# Antibody Fv designs against ribosomal protein Rps20

The target was Rps20, a protein of the cytosolic 40S ribosomal subunit, from Sordariales.

Target sequence: MSGYNKEKEFGEAPKVHKIRITLSSRKVQALEKVCSELLERAKSKDLKAKGPVRLPTKTLKIMTRKTPCGEGSKTWDLYEMRIHKRLIDLTAPTEVVKQIIINIEAGVEVEVTIAA

Starting Fv: VH: QVQLTESGPGLVAPSQSLSITCTVSGFSLTIYDVHWVRQPPGKGLEWLVVIRSRGKTKYNSALKSRLSISKDNSKSQVFLKMNSLQTDDTAMYYCARGDTMQYWGQGTTLTVSS VL: DIELTQSPATLSVTPGDSVSLSCRASQSLRDGHHWYQQKSHESPRLLIKYLVMLESGIPSRFSGSGSGTDFTLSINSVETEDFGMYFCQQSLSSPGTFGGGTKLEIK

The site comprised a stretch from Glu40 to Leu47, running from helix into loop, together with Pro14 to Val16, Thr91 to Pro93 and the helical residues Glu95, Val96 and Gln99. Binder residues carry H: (heavy chain) or L: (light chain), and target residues have no prefix. Numbering is sequential along each chain and follows no antibody scheme. All structures and outcomes were computed rather than measured, and real binding may differ.

## Round 1: L:Asp31His

The predicted effect of L:Asp31His was favorable for binding. In CDR-L1, the aspartate had rested against Val96 and hydrogen-bonded to Gln99. Histidine lay against Pro93 and Glu95 instead, and L:Val52 picked up a contact with Lys15. Removing a negative charge near Glu95 may have helped. This variant became the current lead.

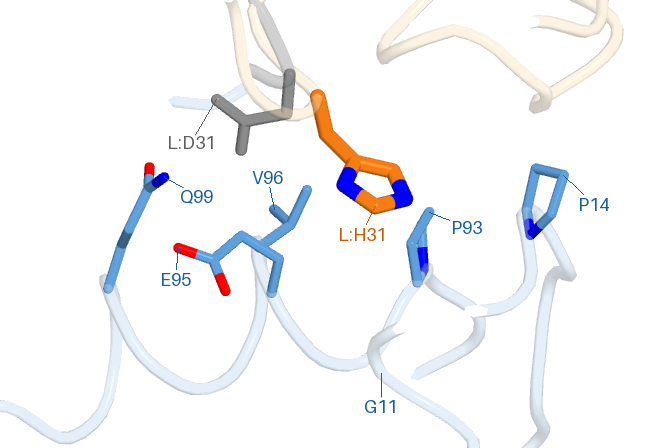
L:Asp31His near Pro93, Glu95, Val96 and Gln99, with the old side chain gray, the new one orange and target residues blue, as in all close-ups. Dashes in these pictures mark polar contacts in a single prediction; only those that persist from model to model count as bonds in the text.

## Round 2: L:Arg30Lys

What L:Arg30Lys did to modelled binding was weaken it. The CDR-L1 arginine had leaned on Glu95, whereas lysine found no lasting contact, and L:Val52 lost Lys15. Both side chains are positive, so reach or shape probably mattered in this setting. The change was dropped.

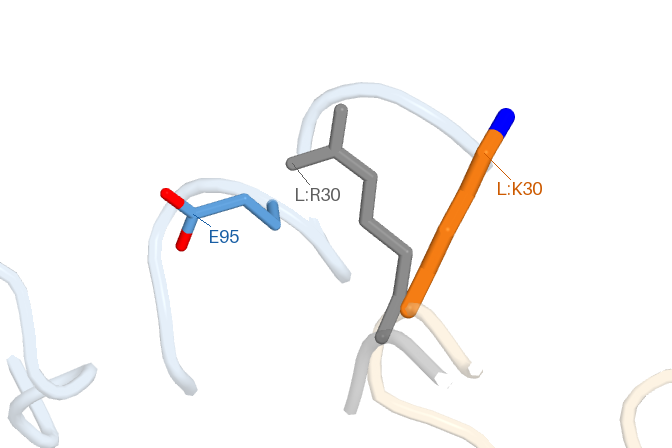
L:Arg30Lys beside Glu95.

## Round 3: L:Tyr50Gly + L:Val52Ile

As a result of L:Tyr50Gly + L:Val52Ile, much predicted affinity was lost. In CDR-L2, the tyrosine had hydrogen-bonded to the Lys45 backbone and nestled against Lys45, Leu47 and Val96, while the valine touched Pro14 and Lys15. The variant could not be placed reliably. Losing the ring was a plausible cause, though the pair did not isolate it. Neither change was kept.

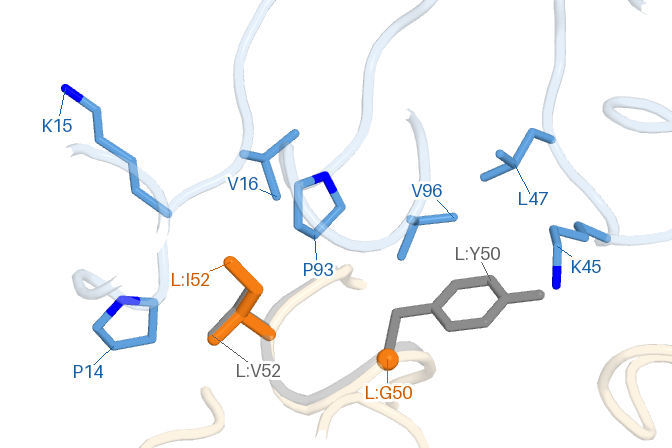
L:Tyr50Gly + L:Val52Ile overlaid on the earlier pose, near Pro14, Lys15, Lys45, Leu47 and Val96.

## Round 4: H:Thr100Ala

The H:Thr100Ala variant was predicted to associate less readily than the current lead. This CDR-H3 threonine had held Asp46 through backbone and side-chain hydrogen bonds as well as close packing. Alanine, which lacks the hydroxyl, kept no stable contact. The pose moved and H:Gln102 also lost Asp46, suggesting that threonine helped anchor the loop. It was retained.

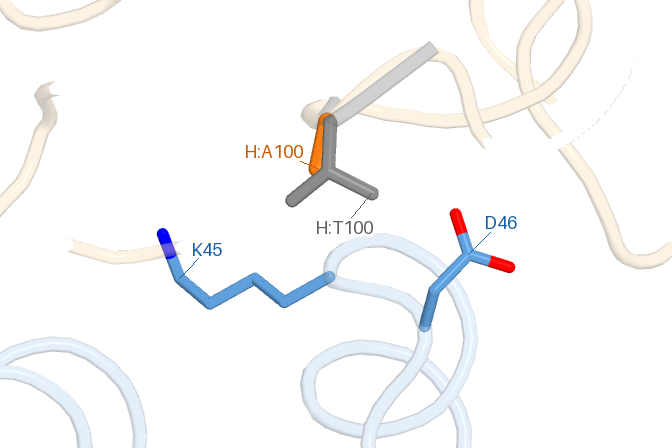
H:Thr100Ala beside Lys45 and Asp46.

## Round 5: L:Tyr50Ala

L:Tyr50Ala seemed to hurt predicted binding severely. A methyl group could supply neither the tyrosine's hydrogen bond to the Lys45 backbone nor its coverage of Leu47 and Val96, and no dependable pose emerged. Made alone, this change showed how much the model relied on the tyrosine, which stayed.

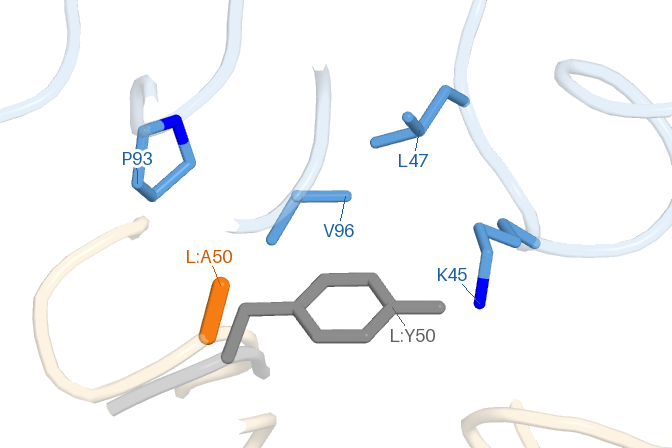
L:Tyr50Ala overlaid on the earlier pose, near Lys45, Leu47, Pro93 and Val96.

## Round 6: H:Ile31Ser + H:Asp99Glu

As far as predicted binding went, H:Ile31Ser + H:Asp99Glu was beneficial. In CDR-H1, serine only grazed Glu40, Lys43 and Ser44, as isoleucine had in the current lead. In CDR-H3, glutamate preserved the backbone hydrogen bond to Asp46 and added a salt bridge with Lys45. Its extra reach offered a likely explanation, but neither change was tested alone. Both entered the current lead.

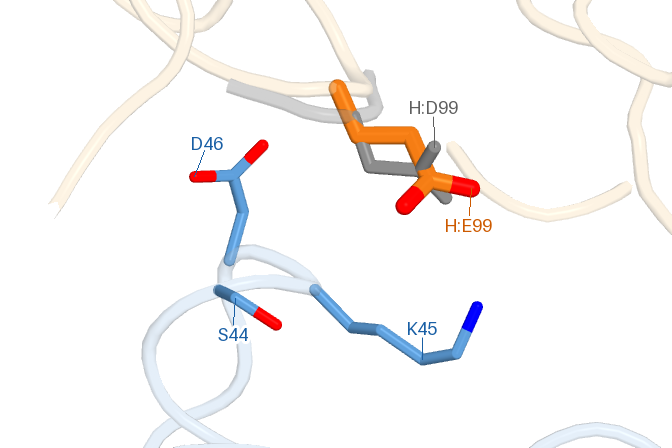
H:Asp99Glu beside Ser44, Lys45 and Asp46.

## Round 7: H:Ser31Gly + L:Tyr50Thr

The computed effect of H:Ser31Gly + L:Tyr50Thr was strongly unfavorable for binding. The serine had only skimmed the helix, whereas the tyrosine had spanned Lys45, Leu47 and Val96. The variant's placement was uncertain. Threonine has a hydroxyl but was probably too short to stand in for tyrosine, although the glycine may also have contributed. Both were discarded.

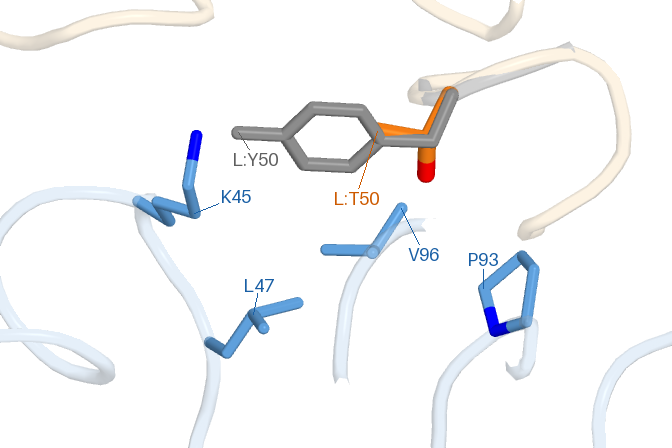
L:Tyr50Thr overlaid on the earlier pose, near Lys45, Leu47, Pro93 and Val96.

## Round 8: H:Gly98Arg

H:Gly98Arg weakened modelled binding sharply. The glycine had brushed Asp46 from within the CDR-H3 segment that gripped that residue. Arginine might seem a natural partner for an aspartate, yet the model found no convincing pose. Its bulk may have crowded the site, or the loop may have needed glycine's flexibility. Glycine remained.

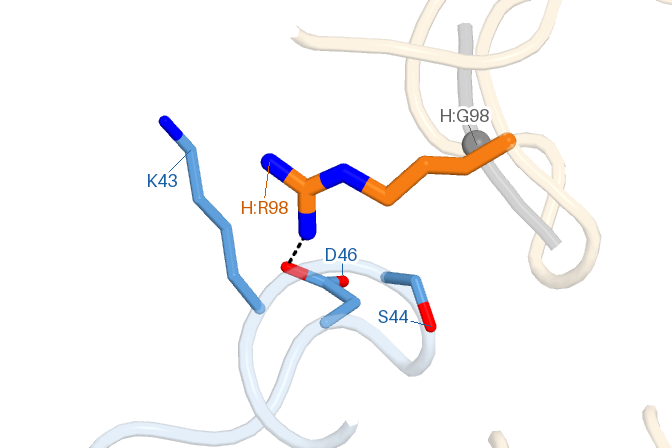
H:Gly98Arg near Lys43, Ser44 and Asp46.

## Round 9: L:Met53Gln + L:Ser56Leu

With L:Met53Gln + L:Ser56Leu, predicted affinity fell steeply. In CDR-L2, the methionine had settled among Val16, Leu47, Ala92 and Pro93, while the serine had no regular partner. No trustworthy complex resulted. A polar amide would plausibly suit that hydrophobic patch poorly, though leucine's share of the loss was unknown. Neither was carried forward.

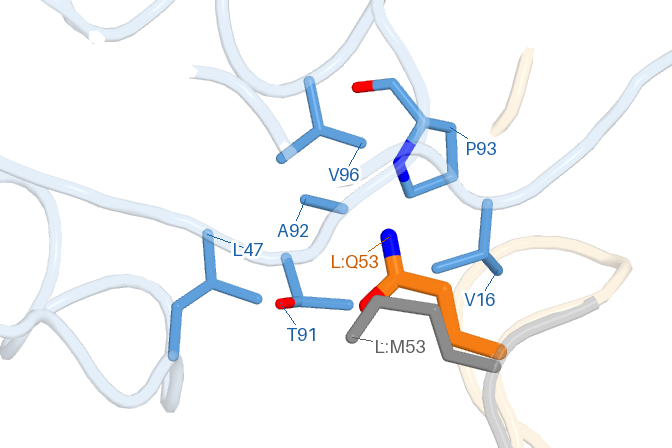
L:Met53Gln overlaid on the earlier pose, near Val16, Leu47, Ala92 and Pro93.

## Round 10: H:Tyr32Val + L:Tyr50Arg

The H:Tyr32Val + L:Tyr50Arg variant was expected to associate far less readily than the current lead. H:Tyr32, in CDR-H1, had lain against Lys43, and L:Tyr50 against Lys45, Leu47 and Val96. Without these rings, the model could not position the Fv with confidence. Arginine would also have brought positive charge near Lys45, but the two effects could not be separated. Both tyrosines stayed.

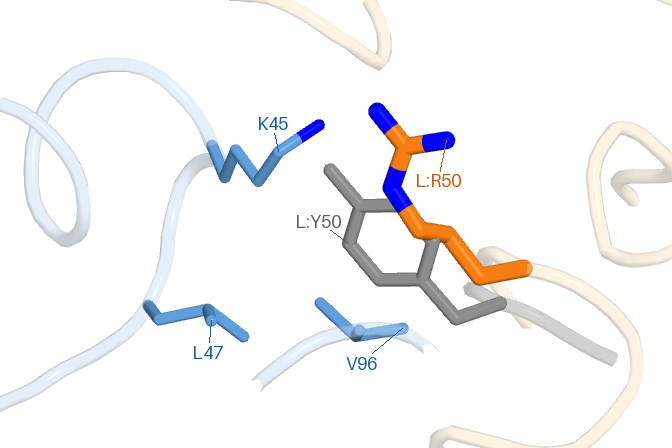
L:Tyr50Arg overlaid on the earlier pose, near Lys45, Leu47 and Val96.

## Round 11: L:Met53Ile

L:Met53Ile appeared to hurt computed binding badly. Methionine's fit against Val16, Leu47, Ala92 and Pro93 gave way to an unreliable pose. Since isoleucine is also nonpolar, hydrophobicity alone seemed insufficient, and the patch probably favored a long, flexible, unbranched chain. Methionine was kept.

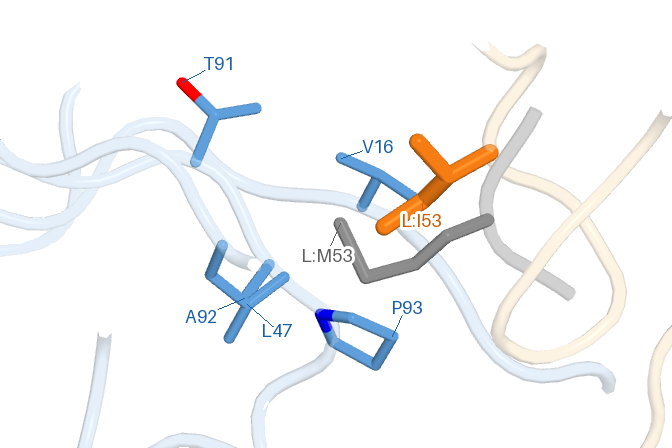
L:Met53Ile among Val16, Leu47, Thr91, Ala92 and Pro93.

## Round 12: L:His31Phe

For predicted binding, L:His31Phe was highly detrimental. Histidine had by then been touching Pro14, Pro93 and Glu95, and phenylalanine yielded no well-defined complex. Both aspartate and histidine had supported a pose, so this spot beside Glu95 may have needed a smaller, polar side chain. The current lead stood.

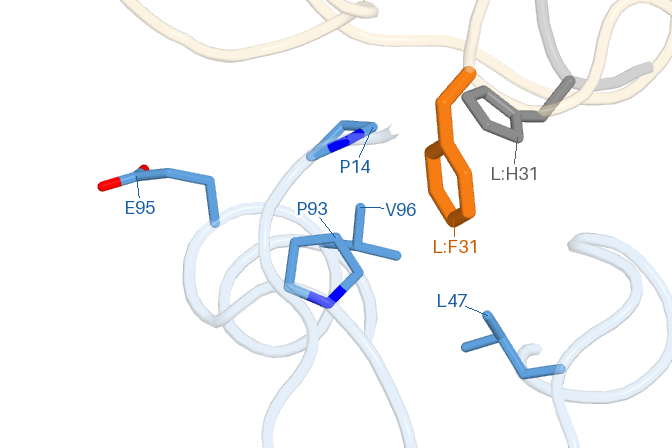
L:His31Phe near Pro14, Pro93, Glu95 and Val96.

## Round 13: H:Glu99Thr + L:Ser56Arg

The modelled effect of H:Glu99Thr + L:Ser56Arg was very unfavorable for binding. Threonine kept the backbone hydrogen bond to Asp46 but exchanged the Lys45 salt bridge for a hydrogen bond to the Ser44 backbone. Arginine, replacing a serine with no consistent contact, sat close to the similarly charged Lys48. The Fv shifted, and H:Arg97 lost its salt bridge with Asp46. Lost attraction and new repulsion could both have contributed, and the pair was dropped.

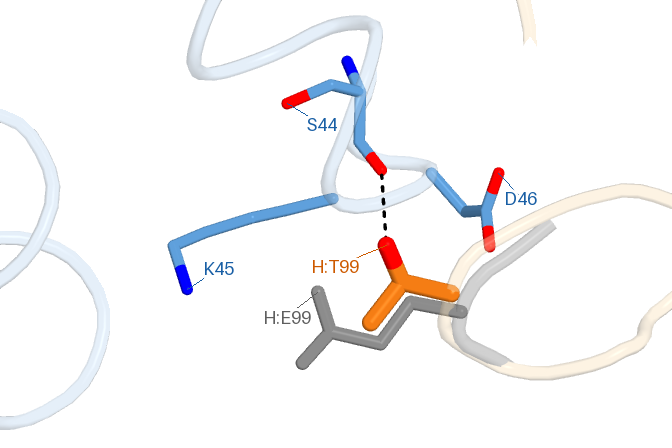
H:Glu99Thr beside Ser44, Lys45 and Asp46.

## Round 14: H:Tyr32Arg + H:Thr100Ile

H:Tyr32Arg + H:Thr100Ile greatly weakened predicted binding. Arginine still lay against Lys43, as tyrosine had, but now put positive charges side by side. Isoleucine, like alanine earlier, lacked a hydroxyl and let go of Asp46, and H:Glu99 lost its backbone hydrogen bond there too. Either change could have been costly, and neither was adopted.

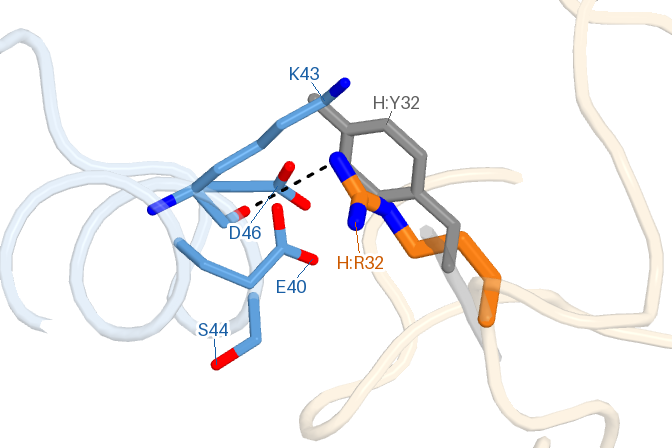
H:Tyr32Arg near Glu40, Lys43, Ser44 and Asp46.

## Round 15: L:Arg30Lys + L:Leu92Glu

As a result of L:Arg30Lys + L:Leu92Glu, predicted affinity was gained. L:Arg30 no longer had a persistent contact in the current lead, and lysine now reached Glu95. Position 92, in CDR-L3, made no sustained target contact before or after. L:His31 traded Pro14 and Pro93 for Gln99, while framework residue L:Ser67 met Pro14. Lysine alone had fared worse in round 2, so the gain may have depended on the glutamate or the intervening heavy-chain changes; the contacts did not settle this. Both changes were kept.

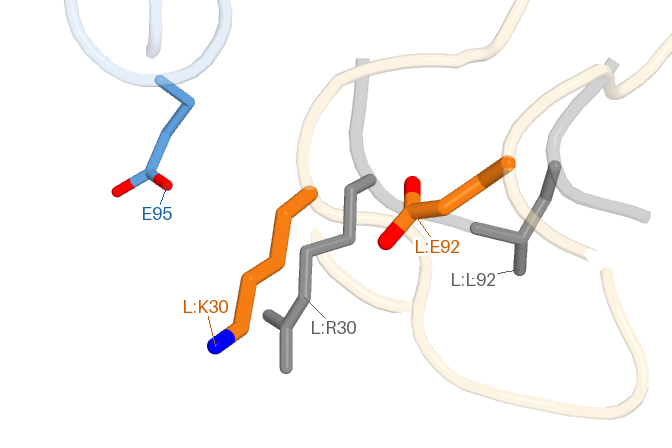
L:Arg30Lys + L:Leu92Glu, shown with Glu95.

## Final design and the target's preferences

The best design came from round 15 and carried H:Ile31Ser + H:Asp99Glu + L:Arg30Lys + L:Asp31His + L:Leu92Glu. It was predicted to bind far better than the starting Fv, with moderate confidence in the modelled interface.

Final sequence: VH: QVQLTESGPGLVAPSQSLSITCTVSGFSLTSYDVHWVRQPPGKGLEWLVVIRSRGKTKYNSALKSRLSISKDNSKSQVFLKMNSLQTDDTAMYYCARGETMQYWGQGTTLTVSS VL: DIELTQSPATLSVTPGDSVSLSCRASQSLKHGHHWYQQKSHESPRLLIKYLVMLESGIPSRFSGSGSGTDFTLSINSVETEDFGMYFCQQSESSPGTFGGGTKLEIK

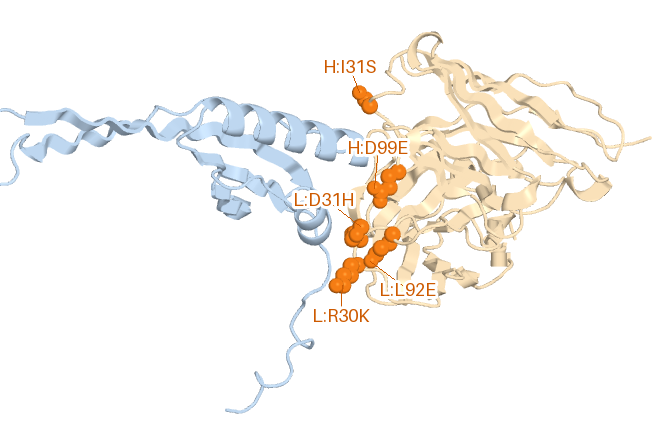
The final complex, with the target pale blue, the binder pale orange and side chains that differ from the start as orange spheres.

The predictions favored a polar grip on Asp46, with a salt bridge from H:Arg97, a hydroxyl at H:Thr100 and a backbone contact from framework residue L:Lys49. Alongside, they favored glycine at H:98 and a long acidic side chain at H:99 to reach Lys45. The neighboring hydrophobic surface suited tyrosine at L:50, spanning Lys45, Leu47 and Val96, and flexible methionine at L:53. At the edges, H:Tyr32 covered Lys43, L:Leu51 and L:Val52 covered Pro14, and histidine was the preferred residue tried at L:31, beside Glu95. Lysine at L:30 depended on context.

The predictions argued against replacing L:Tyr50, removing the H:100 hydroxyl, or introducing arginine at H:98, isoleucine at L:53 or phenylalanine at L:31. Paired changes also suggested, less firmly, avoiding a polar residue at L:53 and positive charge next to Lys43, Lys45 or Lys48.